Side-chain swaps in a minibinder against a putative bacterial transposase

The target is a putative transposase from bacteria, or possibly one domain of it: MARMARVVIPNYPHHITQRGNRRQETFFIGDDYQAYISLLSNAKKQAGIDVWAYCLMPNHVHLVVVPEHEDSLAVFFRAAHRQYTRRINVREGWRGHLWQERFHSFVMDETYLLGKRPVNPS

The starting design is a minibinder of 91 residues: PPKLYIAHIGIEGLKDVRILERIVEKQVKIVEKKYGLKVKARIVKNKDGDYEVFFKVVTSNDEKAEKGLMEKLKALILFAKNLDLDEFLPQ

Modelled complex:
């Protein structure tokens, strides 16, 4: 059940995860990480997102972001991930989606930060 | 086979890096003991005056790498929350 992953509460931090399709790596060289970070920076202002932290792994991402609006997360990740996907696809000669269909989103409260989380893979 | 896991966490608005250095060092030691990981951490000041923390883990255990890095992320968020005098930490 991914019910909690879709709750957006404006002005609260959210933990975001998204993975590459079919266990595919999403970052291949150091410049890929930097390009992704730049695309996040470019997208945050127009989407109404404040980026507190991000954690980039070879085949998925974790971010901590604060949305101003209920749609800010969707606008932000669509913009950043579409551009990043284009960069990788052009370089690698690939087509299609680099990322799995949807990001997962959780509001970060004190319980979450203290590590009390049920394990519910979606 | 062992894989390289690189984590990168940005901290905006921090004025004194020495506090961040202490938190990062403490969290690395905790995670290394808890998960049996070898973690390298580095703090870099970028051109905007903000700080970037880089973590590097080499392991064949994806679950331990993810858990270990997420514990550091949570610790640094708690640290940043206190710096923001934080809209959600009234304690």
């Amino acid at each position: 059940m991914a019910r909690m992953a879709r709750v957006v509460i404006p002005n609260y931090p959210h933990h975001i995860t998204q993975r590459g399709n079919r266990r595919q790596e999403t970052f291949f060289i150091g410049d890929d990480y930097q390009a992704y970070i730049s695309l996040l920076s470019n997208a945050k202002k127009q989407a109404g997102i404040d980026v507190w932290a991000y954690c980039l792994m070879p085949n998925h991402v974790h971010l901590v972001v604060v949305p101003e609006h209920e749609d800010s997360l969707a606008v932000f990740f669509r913009a950043a991930h579409r551009q990043y996907t284009r960069r990788i696809n052009v370089r690698e000669g690939w087509r299609g989606h680099l990322w799995q269909e949807r990001f997962h989103s959780f509001v970060m409260d004190e319980t979450y930060l203290l590590g009390k989380r049920p394990v519910n893979p979606s | 086979p062992p894989k390289l896991y690189i984590a990168h966490i940005g901290i905006e608005g921090l004025k004194d890096v020495r506090i961040l250095e202490r938190i990062v060092e403490k969290q690395v030691k905790i995670v290394e003991k808890k998960y049996g990981l070898k973690v390298k951490a580095r703090i870099v000041k970028n051109k905007d005056g903000d700080y970037e923390v880089f973590f590097k883990v080499v392991t064949s255990n994806d679950e331990k790498a993810e858990k270990g890095l997420m514990e550091k992320l949570k610790a640094l968020i708690l640290f940043a929350k206190n710096l923001d005098l934080d809209e959600f930490l009234p304690q």

The site centres on a target strand that includes Trp52, Ala53, Tyr54, Cys55, Leu56 and Met57. The binder's first strand runs along it and also reaches the target's helical Tyr33. The binder's second helix lies across the target's strand residues His15, Trp52, Met57, His62 and Val64, extending to Tyr112 and Leu113.

All structures and binding effects described here are predicted by computation, not measured. Each variant is compared with the baseline, the best design up to that point, and every swap is in the binder.

Problem. Leu69, in the second helix, rests against the target's Met57. What follows from swapping Leu69 to Ser?

Solution. The swap is expected to hurt, and the starting design remains the baseline. The variant cannot be placed reliably on the target, so its contacts are unknown. A small polar serine probably covers this nonpolar patch less well than leucine.

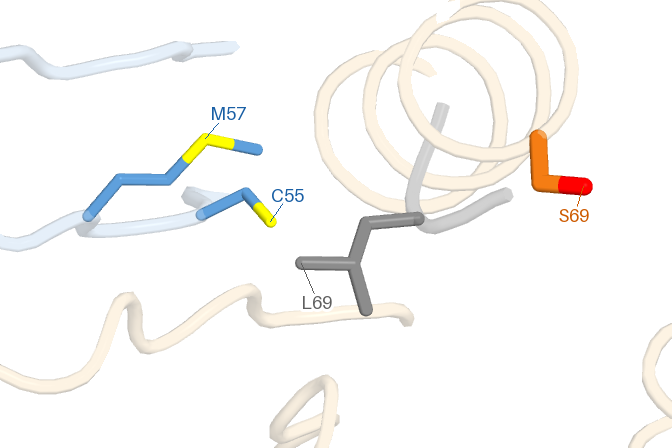
Leu69 to Ser, laid onto the earlier pose near target Cys55 and Met57, with the old side chain gray, the new one orange and target residues blue. In every panel, a dashed line is a polar contact in that particular model; the text counts only contacts that most of the models share.

Problem. Farther along that helix, Leu78 contacts the target's Leu113. How does Leu78 to Asp fare?

Solution. Little change is expected, so the baseline stands. Aspartate only grazes Leu113 and the pose shifts: binder Leu4 gains packing and a backbone hydrogen bond with target Tyr33, while binder Met70 leaves target His15. The gains may offset the losses.

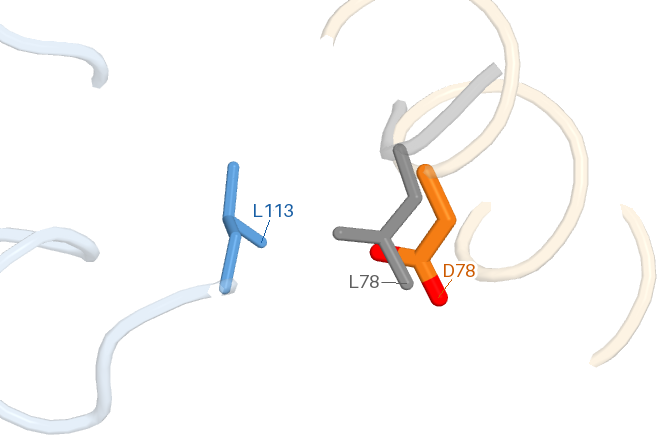
Leu78 to Asp beside target Leu113.

Problem. Met70, also in the second helix, lies against the target's His15 and His62. What does Met70 to His do?

Solution. It is expected to hurt, and methionine stays. No dependable pose emerges for this variant. One plausible reason is that flexible methionine can mould itself to the target's histidines, whereas a rigid, more polar ring cannot.

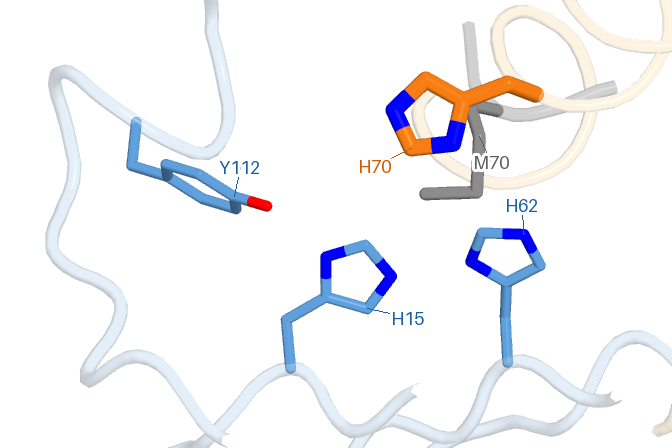
Met70 to His with target His15, His62 and Tyr112.

Problem. Glu52, in the binder's third strand, has no lasting contact with the target. Does Glu52 to Ile matter?

Solution. Predicted binding is about the same, and the swap is not kept. Isoleucine reaches target Tyr54, and in a shifted pose binder His8 trades its packing there for target Tyr33 and Leu56, with a backbone hydrogen bond to the latter. Binder Ile9 and Glu66 lose their packing against target Ala53 and His62, respectively. The interface seems to be rearranged without net benefit.

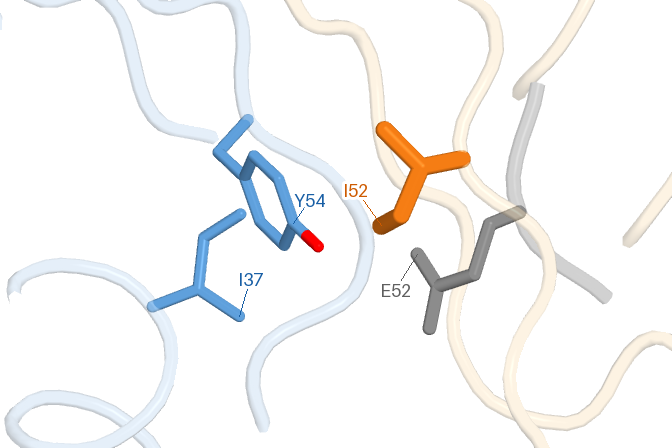
Glu52 to Ile near target Ile37 and Tyr54.

Problem. Gln91 ends the binder's tail loop and holds no steady contact with the target. What is the effect of Gln91 to His?

Solution. This swap is expected to help, and the variant becomes the baseline. Histidine finds no steady partner either. Elsewhere, binder Leu4 gains packing and a backbone hydrogen bond with target Tyr33, and binder Leu73 meets target Ala53. The contacts do not explain how the tail would cause this.

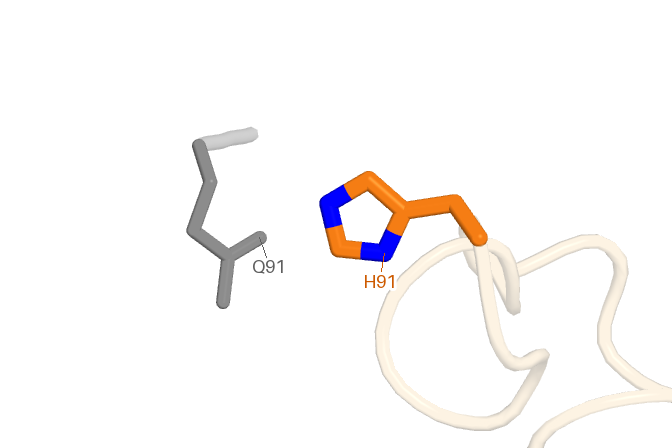
Gln91 to His, with the old binder laid onto the new pose and no target residue close enough to draw.

Problem. His8, in the first strand, packs against target Tyr54 and shares a backbone hydrogen bond with it, while His91 has no regular partner. What happens with His8 to Gly together with His91 to Gln?

Solution. The pair is expected to help and is carried forward. Gly8 keeps the backbone bond without the packing, and Gln91 remains unengaged. Since position 91 is back to its original residue, Gly8 alone separates this baseline from the start and accounts for the predicted gain over it. Removing a bulky ring may let the strands pair more comfortably.

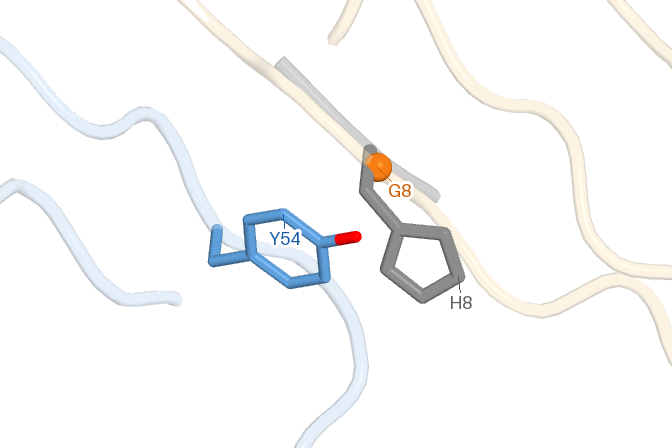
His8 to Gly beside target Tyr54.

Problem. Glu87, in the fourth strand, makes no consistent contact with the target. What comes of Glu87 to Leu?

Solution. It is expected to help a great deal, giving a new baseline. Leu87 settles against target Trp52, whose broad ring probably suits a hydrocarbon side chain better than a carboxylate. Binder Ile6 also gains target Tyr54 and Leu56, and binder Leu89 gains target Leu40, although the backbone hydrogen bond between binder Gly10 and target Trp52 is lost.

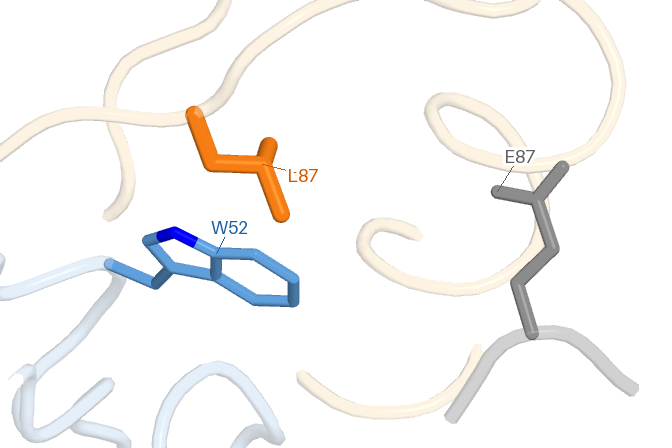
Glu87 to Leu beside target Trp52, with the old binder laid onto the new pose.

Problem. Asp62, in the binder's second helix, has no stable target partner. How does Asp62 to Leu compare?

Solution. The swap is expected to hurt and is dropped. Leucine does pack against target Met57 and His60, so the contacts do not explain the result. Added nonpolar contact is no guarantee of better predicted binding.

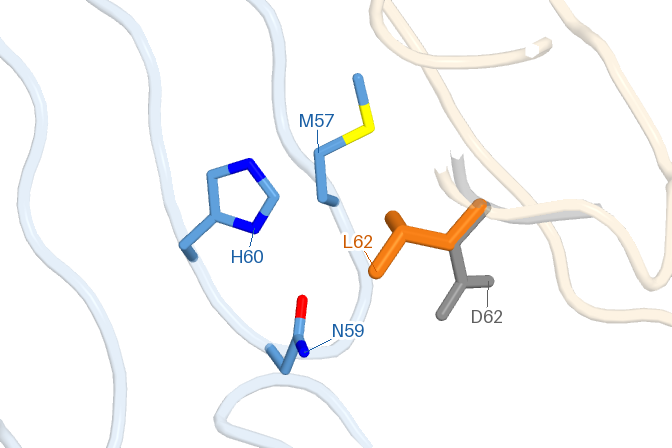
Asp62 to Leu near target Met57, Asn59 and His60.

Problem. Leu87 now leans on the target's Trp52 from the fourth strand. What does Leu87 to Val do?

Solution. Valine is expected to hurt, so leucine stays. The contact with Trp52 survives, but the shorter side chain probably covers the ring less fully. Together with the glutamate comparison, this suggests that both nonpolar character and reach matter here.

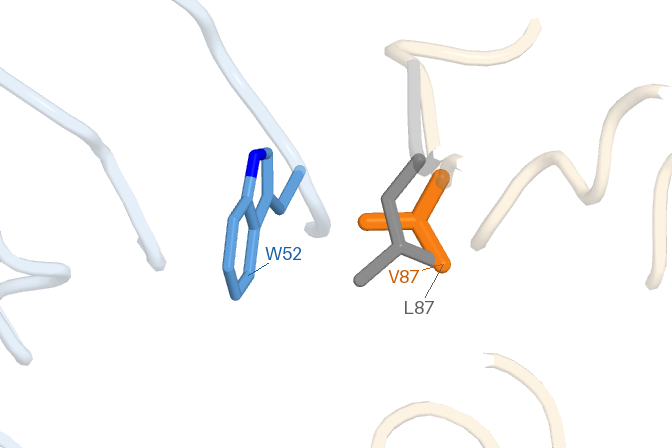
Leu87 to Val beside target Trp52.

Problem. Ile23 sits in the first helix without any sustained target contact. What is the effect of Ile23 to Glu?

Solution. No appreciable difference is expected, and the baseline is unchanged. Glutamate does not engage the target either, which probably explains why so large a change in chemistry is tolerated.

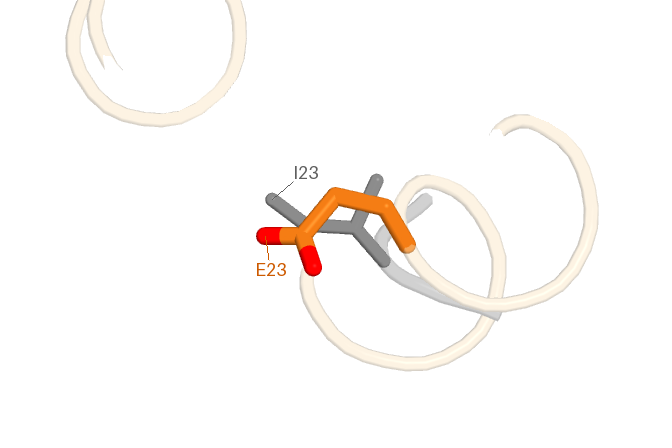
Ile23 to Glu, with no target residue close enough to draw.

Problem. In the baseline, Phe88 of the fourth strand just brushes target Val51 and Trp52. How does Phe88 to Tyr fare?

Solution. It is expected neither to help nor to hurt, and is not adopted. Tyrosine makes the same light contacts, while binder Ile77 loses target Leu113. The added hydroxyl appears to find nothing useful to bond with.

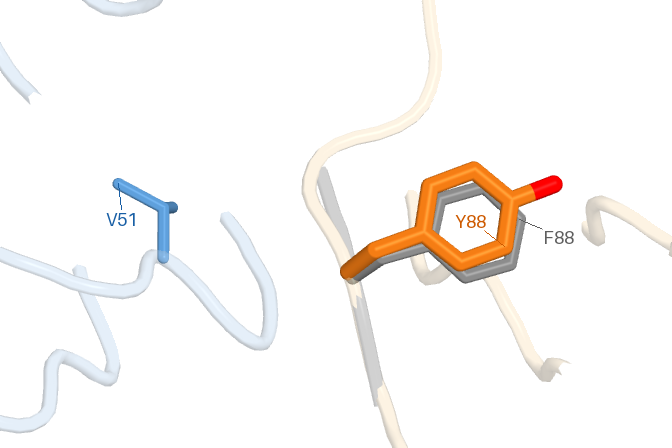
Phe88 to Tyr near target Val51.

Problem. Ile6, in the first strand, contacts target Tyr33, Tyr54 and Leu56 and pairs its backbone with Leu56. Pro90, in the tail, rests on target Tyr54. What follows from Ile6 to Leu with Pro90 to Ser?

Solution. Together they are expected to hurt badly, and neither is kept. Leu6 retains the backbone bond but packs only against Tyr33, while Ser90 merely skims target Lys44. Binder Leu89 loses target Leu40 and Ser41, though binder Gly10 regains its backbone bond to target Trp52. Weaker packing around Tyr54 is a likely cause, but the two swaps cannot be judged separately.

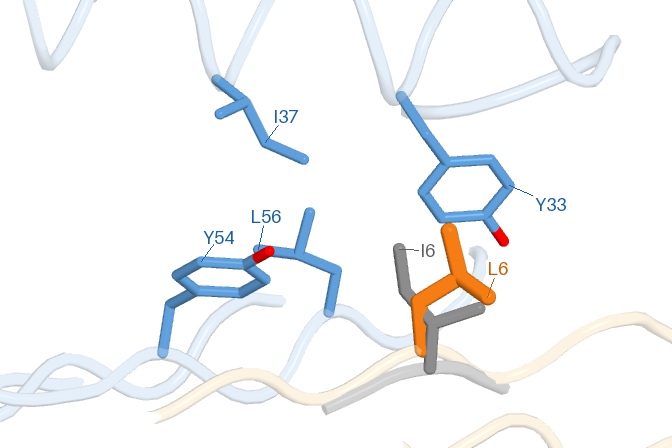
Ile6 to Leu among target Tyr33, Ile37, Tyr54 and Leu56.

Problem. Glu66, in the second helix, lies against target Met57 and His62 and hydrogen-bonds to His62. What does Glu66 to Asp do?

Solution. This is expected to hurt greatly, so glutamate stays. Aspartate keeps the same partners, but the pose shifts. Binder Ile6 loses its packing with target Tyr54 and Leu56, binder Leu87 leaves target Trp52, and binder Glu12 nears the like-charged target Asp50. Binder Gly10 again recovers its backbone bond to Trp52. With a side chain one carbon shorter, the binder may have to move to reach His62, at the cost of distant packing.

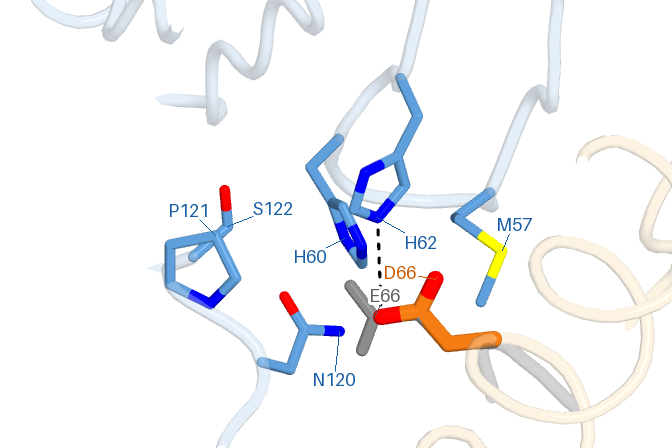
Glu66 to Asp with target Met57, His60, His62 and Asn120 through Ser122.

Problem. Tyr5, in the first strand, covers target Met57 and Pro58, while binder Asp62 has no firm contact. What happens with Tyr5 to Ser plus Asp62 to Leu?

Solution. Predicted binding stays about level, and the baseline holds. Ser5 touches only Met57, Leu62 packs against both Met57 and Pro58, and binder Ile77 loses target Trp52. Since Asp62 to Leu alone is expected to hurt, the swaps may compensate, with leucine taking over surface that tyrosine vacates.

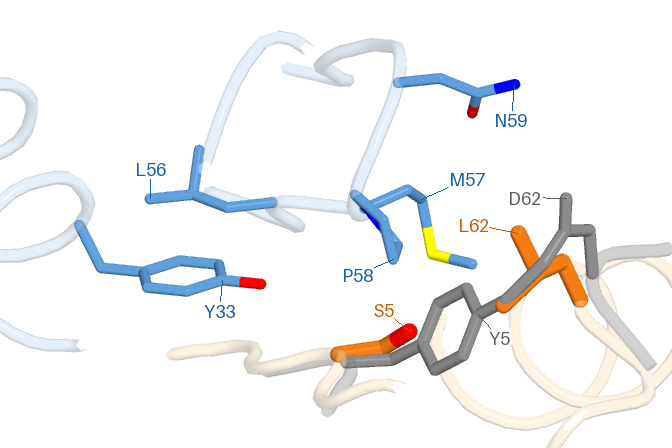
Tyr5 to Ser and Asp62 to Leu near target Tyr33, Leu56, Met57, Pro58 and Asn59.

Problem. Thr59, in the third strand, has no persistent target contact, and Glu66 meets target Met57 and His62. How does Thr59 to Ser combine with Glu66 to Asp?

Solution. The combination is expected to hurt severely and is discarded. Ser59 stays unengaged, and Asp66 keeps Met57 and the hydrogen bond to His62 but no longer packs against that ring. The pose shifts again, with the same losses at binder Ile6 and Leu87 and with binder Glu12 close to target Asp50. Aspartate is the likely cause, since it does much the same alone.

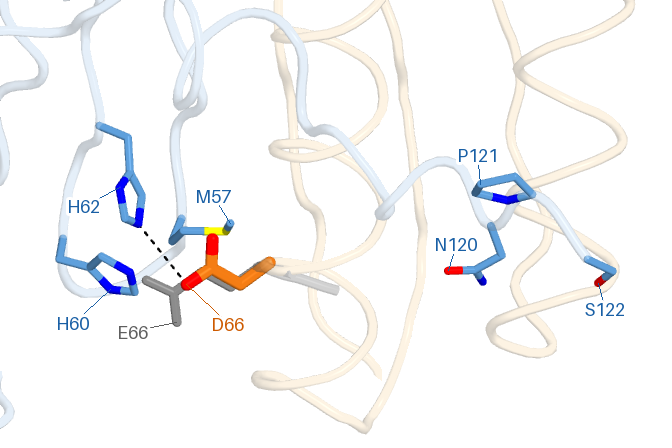
Glu66 to Asp in the double variant, near target Met57, His60, His62 and Asn120 through Ser122.

Problem. Ile77, in the second helix, nestles among target Trp52, Val64 and Leu113. What comes of Ile77 to Val?

Solution. The expected effect is negligible, and isoleucine is retained. Valine loses Val64 but still meets Trp52 and Leu113, which seems to be enough at this position.

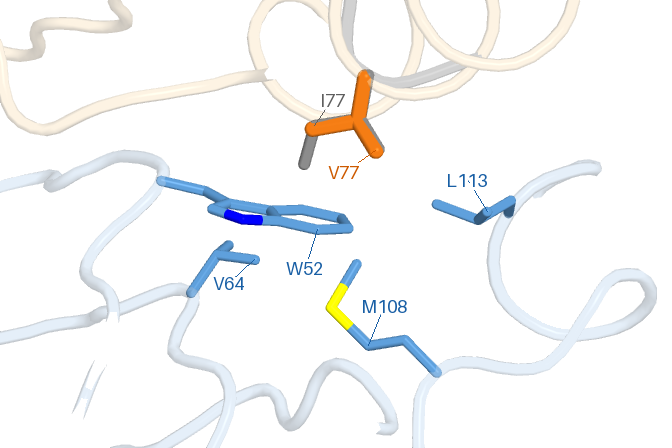
Ile77 to Val among target Trp52, Val64, Met108 and Leu113.

Problem. Leu4, in the first strand, packs against target Tyr33 and hydrogen-bonds to it through the backbone. Binder Phe54, in the third strand, lightly touches target Tyr54. What do Leu4 to Ile and Phe54 to Val do together?

Solution. They are expected to hurt, leaving the baseline in place. Ile4 keeps the hydrogen bond but loses the packing, Val54 has no steady target contact, and binder Ile6 loses its packing with target Tyr54 and Leu56. Either swap could have unsettled the first strand, and neither is tested alone.

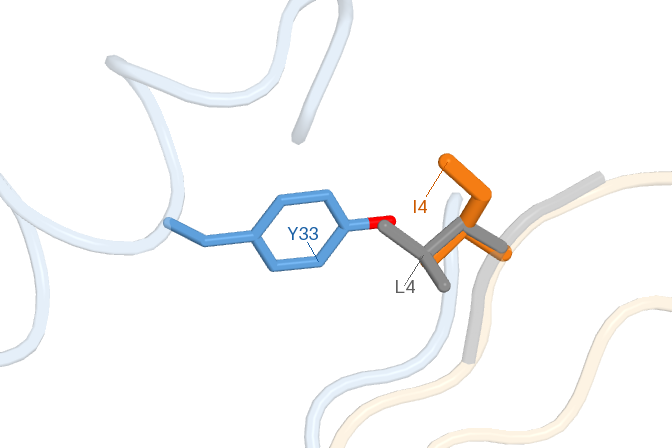
Leu4 to Ile beside target Tyr33.

The best design overall carries His8 to Gly and Glu87 to Leu, and is predicted to bind far better than the start, with a confidently modelled interface: PPKLYIAGIGIEGLKDVRILERIVEKQVKIVEKKYGLKVKARIVKNKDGDYEVFFKVVTSNDEKAEKGLMEKLKALILFAKNLDLDLFLPQ

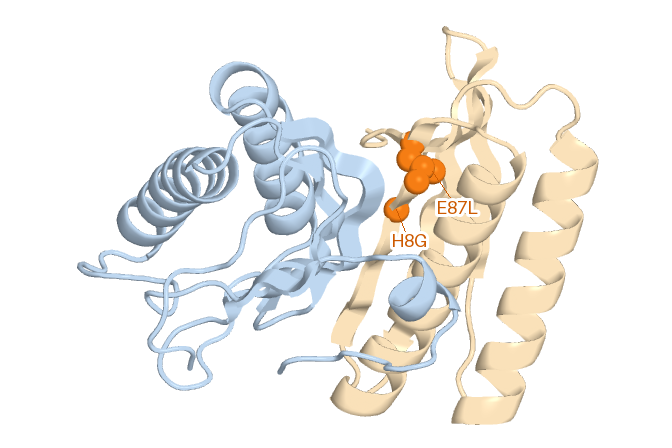
The final complex, with the target pale blue, the binder pale orange and the changes from the start, His8 to Gly and Glu87 to Leu, as orange spheres.

The predictions favor a binder whose first strand pairs its backbone with target Tyr54 and Leu56, with glycine preferred over histidine at position 8. Binder Leu4 and Ile6 supply nonpolar packing against target Tyr33, and binder Ile6, Leu89 and Pro90 surround target Tyr54. At binder position 87, leucine against target Trp52 is preferred to valine and strongly preferred to glutamate. In the second helix, the predictions favor nonpolar Leu69, flexible Met70 and the full length of Glu66 reaching target His62.

The binder tolerates Glu23, Ile52, Val77, Asp78 or Tyr88 with little predicted change. The swaps to avoid are aspartate at 66, serine at 69, histidine at 70, valine at 87 and leucine at 62 while Tyr5 is present, along with the pairs Leu6 with Ser90 and Ile4 with Val54. Across the series, preserving the packing around target Trp52, Tyr54 and Leu56 appears to count for more than adding a contact elsewhere.